The binder covered a mostly helical patch on ribosome-binding factor A from Anaerofustis. Leucines and glutamates lined one side of the patch, lysines lined the other, and a phenylalanine lay exposed among them. Every structure and outcome here was computed rather than measured, so anything said about binding is a prediction.

The target sequence: MGYRIERVNELIKNELSLLIELELNDPRLKEAIISVVRVKATPDLKYAKVYVSVMGENNKKEEIIGVLDKAKGFLRKSIAKVLNTRNTPELIFELDNSLDYAMHIDEVLAGLDIKDDEYDR

The starting binder, a 120-residue nanobody: EVQLVESGGGLVQPGGSLRLSCTTSTSSIKANVMGWYRQAPGKQRELVASIFSRGRTIYADSMKGRFTISRDNARNTVFLEMNNLTTEDTAVYYCNADFLDSGGGDADYWGQGTQVTVSS

Here is the predicted structure of the unmutated complex.
């Protein structure tokens, strides 16, 4: 079971990467740098969380998630073609914030090092 | 509305071959994915093969290189070459086409199906 879920996650990740790059034609997707970072399907295969990295400002990231969410019916049907499972998970797209979180922490730490208020007071 | 018209089904002996074709009622937009599914009596509909507009193909494992899918994008037509048929290939074969709209949604269409019967 665990072996199968890891294989399912990898198949979904690979197929989604191909679909987003090659088969979706929305121009907003073509203008963005998008990566499928990780997929986590539930053991019962009802749902799969898809973590997506999008380069750019937050409103651009939210726009891209919206485009993917509107396309999730097509994406799920296409993924079903490569899975050998009875059911195909519903897709839940989430932003991967790990890079942004790391950058935010670095900015906070840099701000503490640079702030003049402690010096003046 | 888009209509799909299948042809090429029929009765064939084991080891025989058939070529299915399916044409959409419109040539003004190109289907993003076209393909073939089949449903035997008492079974769930299953994928046979799909082909994307850029030519990438997906086959169900059970077809084992016996079937070949191809498409003519100019005519929005998909073909299925079926070789070395067995009685287990007996089913209604359905054409499918999926069209993406500009908003990310899609429209999925199915034909009425064509019967393939493999019998000695």
């Amino acid at each position: 079971m665990g072996y199968r879920i890891e294989r399912v996650n990898e198949l979904i990740k690979n197929e989604l990467s191909l679909l987003i790059e090659l088969e979706l034609n929305d121009p907003r997707l073509k203008e963005a740098i998008i990566s499928v970072v990780r997929v986590k399907a539930t053991p019962d295969l009802k749902y799969a969380k898809v973590y997506v990295s999008v380069m750019g400002e937050n409103n651009k990231k939210e726009e891209i998630i919206g485009v993917l969410d509107k396309a999730k019916g097509f994406l799920r049907k296409s993924i079903a073609k490569v899975l050998n499972t009875r059911n195909t998970p519903e897709l839940i797209f989430e932003l991967d914030n790990s890079l942004d979180y790391a950058m935010h922490i670095d900015e906070v730490l840099a701000g503490l090092d640079i702030k003049d208020d402690e010096y003046d007071r | 509305e888009v209509q799909l018209v299948e042809s090429g089904g029929g009765l064939v002996q084991p080891g025989g071959s058939l070529r299915l074709s399916c044409t959409t009622s419109t040539s003004s937009i190109k289907a993003n994915v076209m393909g073939w599914y089949r449903q035997a009596p008492g079974k769930q509909r299953e994928l046979v093969a799909s082909i994307f507009s850029r030519g990438r193909t997906i086959y169900a494992d059970s077809m084992k290189g016996r079937f070949t899918i191809s498409r003519d994008n100019a005519r929005n037509t998909v073909f299925l070459e079926m070789n070395n048929l067995t009685t287990e290939d007996t089913a209604v074969y359905y054409c499918n086409a999926d069209f993406l709209d500009s908003g990310g949604g899609d429209a999925d269409y199915w034909g009425q199906g064509t019967q393939v019967t493999v019998s000695s």

Residues are numbered sequentially along each chain, with no antibody numbering scheme. In the starting model, the binder's CDR2 faced the target's E15, L18, L19, L22 and E23. CDR1 and CDR3 gathered around target F74, with CDR3 aspartates pairing with K77, while framework residues and part of CDR2 surrounded target K81. Each round was compared with the working design, meaning the best one found up to then.

Round 1 tried D98I in CDR3, and the calculation favored it. The aspartate had rested against target F74 and formed a salt bridge with K77. Isoleucine gave up that bridge but lay against both residues, while binder D106 gained a hydrogen bond to the F74 backbone and closer contact with K77. A lysine has a long hydrocarbon stem beneath its charge, so a nonpolar side chain probably suited the space between that stem and the aromatic ring. D98I entered the working design.

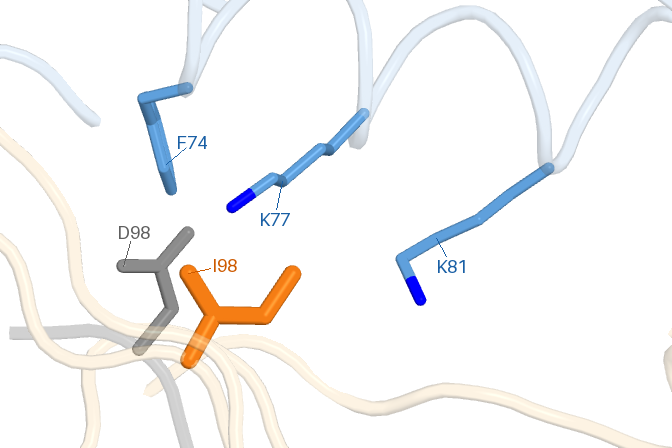
D98I beside target F74, K77 and K81, with the old side chain in gray, the new one in orange and target residues in blue. In every panel, a dashed line is a polar contact in that particular model; the description keeps to bonds found in a majority of the models.

D106L, also in CDR3, was disfavored in round 2. D106 had touched target G73, F74 and K77, with both the backbone hydrogen bond and a salt bridge to K77. Leucine stayed against F74 and K77 but could make neither polar interaction. Replacing an acid with a hydrophobe apparently cost more here than it returned, and D106 stayed.

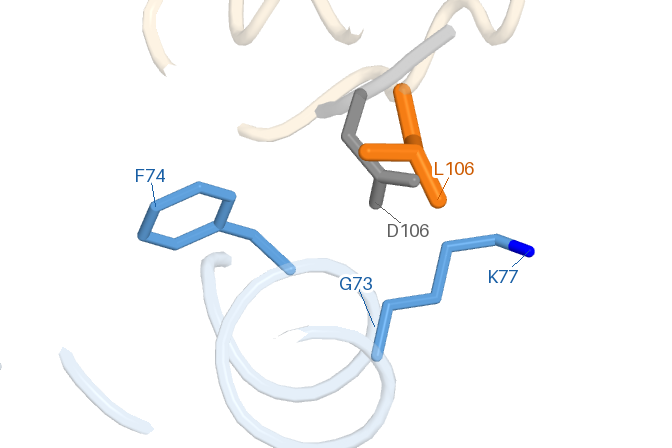
D106L with target G73, F74 and K77.

Round 3 combined F52I in CDR2 with I98L in CDR3, a pair the calculation strongly disfavored. Binder F52 had lain against target L19 and E23, and I98 against F74 and K77, but the variant could not be placed on the target with any confidence. Losing the broad ring or shifting the branch point at 98 might each have spoiled the fit. The two could not be told apart, and both were dropped.

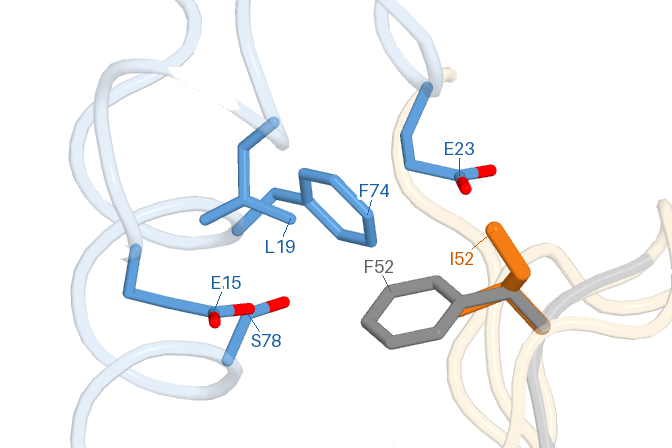
F52I laid onto the earlier design's pose, with target E15, L19, E23, F74 and S78.

In round 4, R56E in CDR2 was heavily disfavored. The arginine had formed salt bridges with target E15 and E23 while leaning on L18. With glutamate there, no reliable binding arrangement emerged. The likely reason was that the mutation put a negative charge beside acidic target residues, turning attraction into repulsion. R56 was retained.

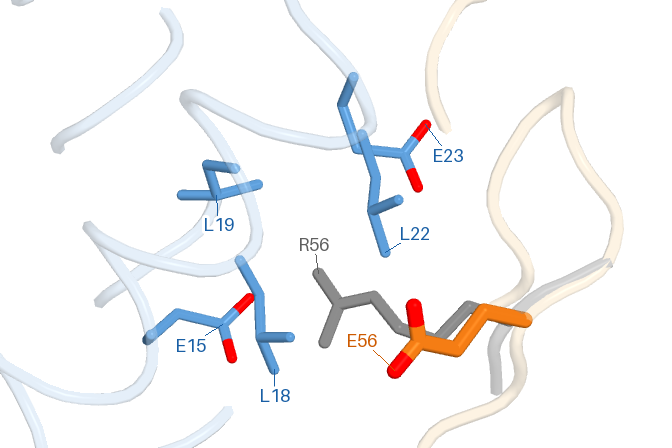
R56E laid onto the earlier design's pose, near target E15, L18, L19, L22 and E23.

N96D, at the base of CDR3, was neither favored nor disfavored in round 5. The asparagine had only grazed target K81, whereas aspartate formed a salt bridge with it. Elsewhere, binder S53 gained a hydrogen bond to target E23 and R56 lost its bridge to that residue. These shifts may have offset each other, or the new ion pair may only have repaid the cost of taking the acid out of water. The mutation was not kept.

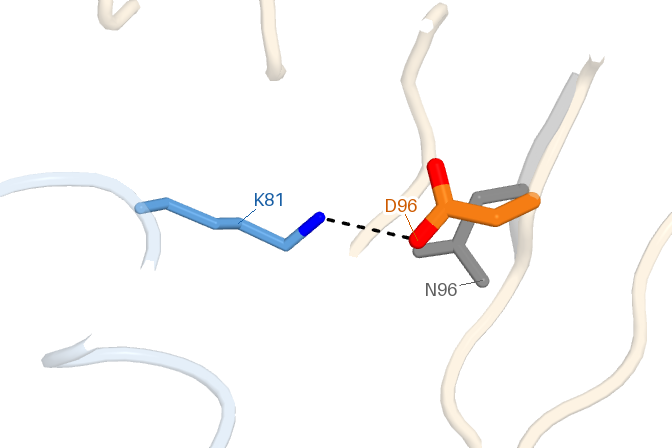
N96D and target K81.

The calculation strongly disfavored G104L, the CDR3 mutation of round 6. Glycine had sat at the fringe of target K70 and A71, and leucine found no consistent contact at all. Binder D106 lost its hydrogen bond to the F74 backbone and R56 its bridge to E23, although S53, N96 and L100 picked up contacts with target E23, K81 and L24, respectively. Glycine allows backbone shapes that other residues resist, so the loop may have needed it to position D106. G104 remained.

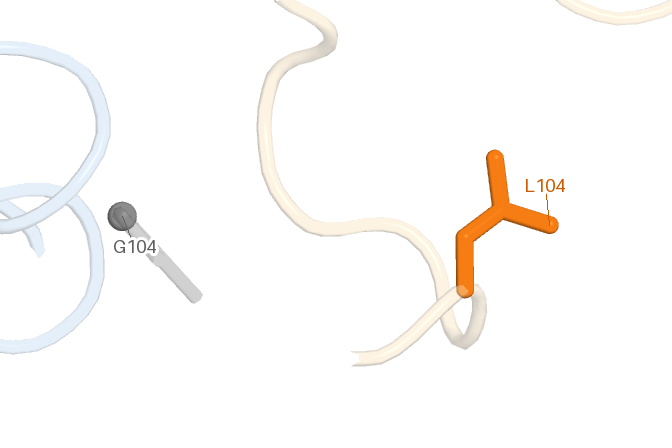
G104L with the old binder laid onto the new pose, and no target residue close enough to be drawn.

Round 7 brought R54M in CDR2, which left the calculation essentially indifferent. Arginine had hydrogen-bonded to target N25 and the L22 backbone, but it also sat near the like charge of K30. Methionine removed that repulsion, touched L22 and bonded to E23 through its own backbone. Binder S53 again gained a bond to E23 as R56 lost its bridge there. Gains and losses seemed to balance, and the working design was unchanged.

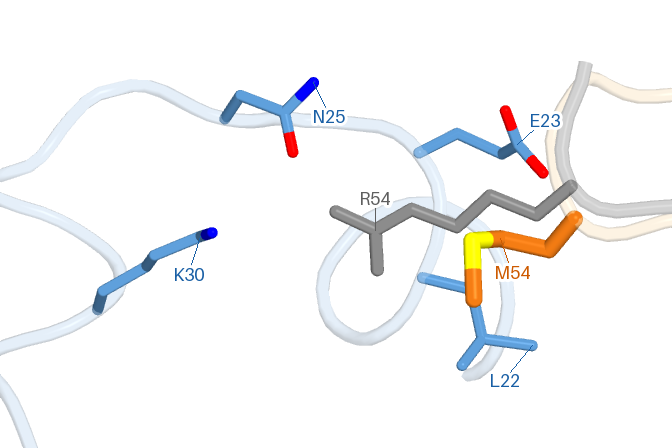
R54M among target L22, E23, N25 and K30.

D108E in CDR3 came out favored in round 8. Aspartate had both touched target K77 and formed a salt bridge with it. The longer glutamate kept the touch without the bridge, and binder D106 lost some of its contact with K77. These contacts did not explain the improvement, though they suggested that the bridge from 108 was dispensable. D108E was carried forward.

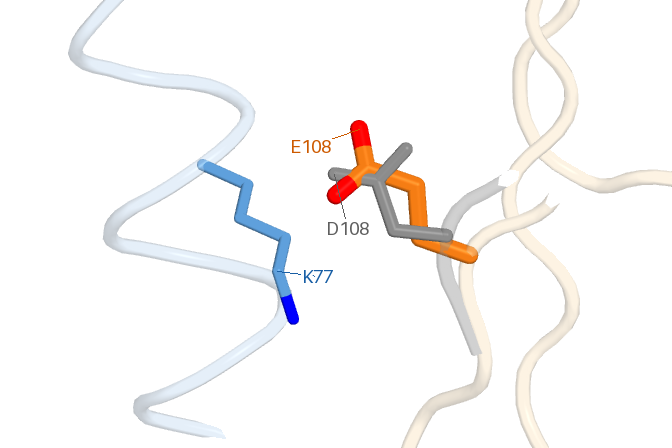
D108E next to target K77.

For L100W in CDR3, tried in round 9, the calculation showed no real preference. Leucine had touched only target F74, while tryptophan also reached L24 and A71. Binder N32 and S53 gained hydrogen bonds to target E23 as well. The richer interface brought no predicted benefit, perhaps because the large, rigid ring carried a cost of its own, and it was not adopted.

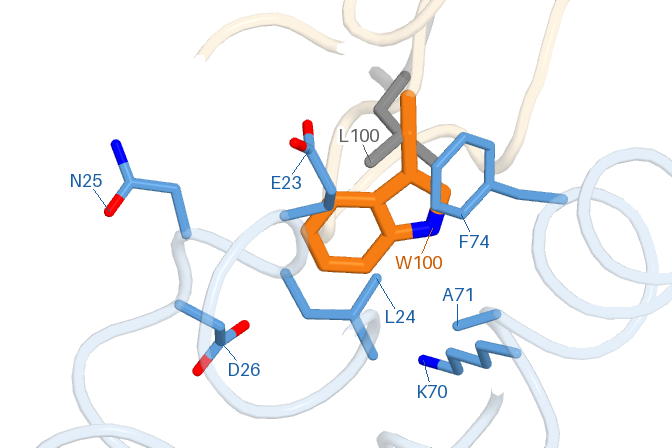
L100W with target E23, L24, N25, D26, K70, A71 and F74.

Round 10 tested S50D in CDR2, and it was sharply disfavored. Serine had nestled against target K81 and hydrogen-bonded to it, but the aspartate variant gave no trustworthy complex. An acid beside a lysine can look attractive. However, binder Y37, L47 and I58 already surrounded K81, and there may have been too little room or water for a carboxylate. S50 stayed.

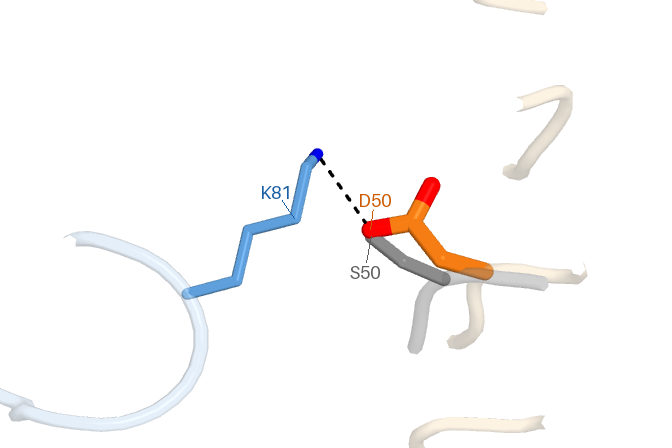
S50D beside target K81.

I58D/I98W, spanning CDR2 and CDR3, was strongly disfavored in round 11. Binder I58 had covered target K81 and V82, and I98 had fitted against F74 and K77. With both replaced, the model settled on no dependable arrangement. A charge against valine and an oversized ring at 98 were both plausible causes, but neither was tested alone. Both isoleucines were retained.

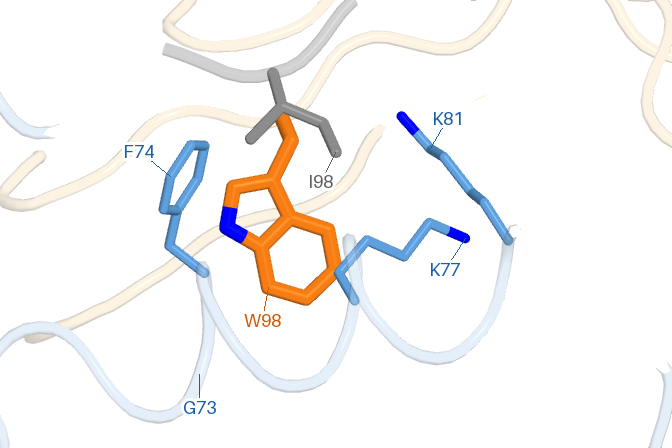
I98W with target G73, F74, K77 and K81.

Round 12 paired F52R in CDR2 with E108Q in CDR3, and the calculation disfavored them by a wide margin. Binder F52 had been touching target L19, E23 and S78, and E108 had rested on K77. The variant's placement was too uncertain to read contacts from. Arginine might have suited E23 yet replaced the ring poorly against L19, while glutamine removed a negative charge near K77. Either could have mattered, and neither was kept.

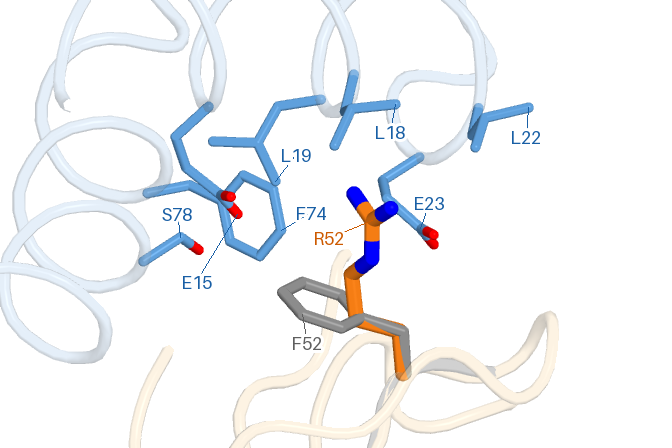
F52R laid onto the earlier design's pose, with target E15, L18, L19, L22, E23, F74 and S78.

R56P/L100F, in CDR2 and CDR3, was heavily disfavored in round 13. Binder R56 had been bridging to target E15 and touching L18, with L100 against F74, and the variant yielded no credible docked structure. Proline removes the charge and constrains the backbone, which made it the likelier cause given that R56E had been costly and tryptophan at 100 tolerated. Phenylalanine was never tried alone, however. The pair was discarded.

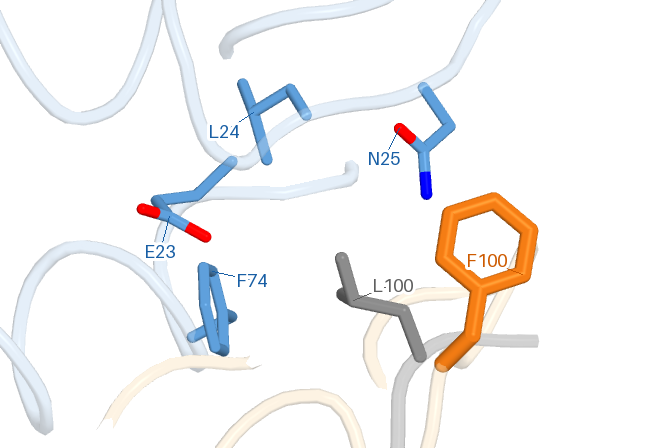
L100F laid onto the earlier design's pose, near target E23, L24, N25 and F74.

In round 14 the calculation favored L100M in CDR3. Methionine extended leucine's contact with target F74 to include L24 and A71. Tryptophan had reached the same residues without benefit, so reach alone was not the explanation. A slim, flexible chain may simply have fitted this nonpolar spot with less strain. L100M joined the working design.

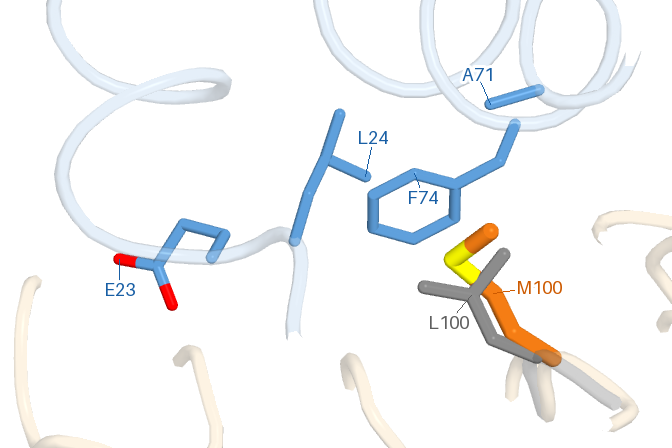
L100M with target E23, L24, A71 and F74.

Round 15 made F52Y/R54S in CDR2, and the pair was favored. Tyrosine kept phenylalanine's contacts with target L19 and E23, added F74, and turned a simple touch on S78 into a hydrogen bond. Serine removed the positive charge near target K30 and hydrogen-bonded to E23, while binder V33 lost contact with F74. R54M had removed the same charge without a gain, so the new hydrogen bonds may have mattered, but the credit could not be divided. Both mutations were kept.

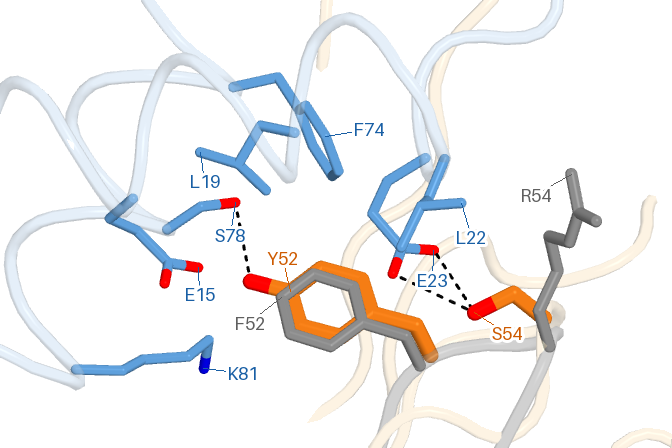
F52Y/R54S with target E15, L19, L22, E23, F74, S78 and K81.

The best design overall carried F52Y/R54S/D98I/L100M/D108E. The calculation favored it greatly over the start and modelled its interface with confidence.

Its sequence: EVQLVESGGGLVQPGGSLRLSCTTSTSSIKANVMGWYRQAPGKQRELVASIYSSGRTIYADSMKGRFTISRDNARNTVFLEMNNLTTEDTAVYYCNAIFMDSGGGDAEYWGQGTQVTVSS

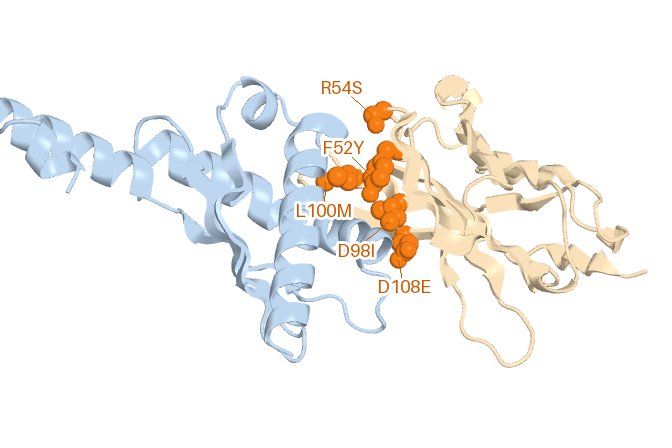
The whole final complex, with the target in pale blue, the binder in pale orange and side chains that differ from the start as orange spheres.

Taken together, the predictions favored a binder that surrounded target F74 and the stem of K77 with moderately sized nonpolar side chains, namely isoleucine at binder position 98 and methionine at 100, the latter also reaching L24 and A71. Beside them, they favored aspartate at 106 to pair with K77 and bond to the F74 backbone, glutamate at 108, and glycine at 104. Target K81 was held by neutral binder residues, including Y37, L47, a small S50 and a hydrophobic I58. On the acidic side, the predictions favored arginine at 56 against E15 and E23, and, as a pair, tyrosine at 52 over L19 with serine at 54 bonding to E23.

The changes to avoid, by these predictions, were an acid at binder position 50 or 56 and a leucine at 104 or 106. Losing the ring at 52 or the isoleucine at 58 or 98 also looked risky, though that evidence came only from paired mutations. An extra salt bridge or a larger contact patch was not enough by itself to improve predicted binding.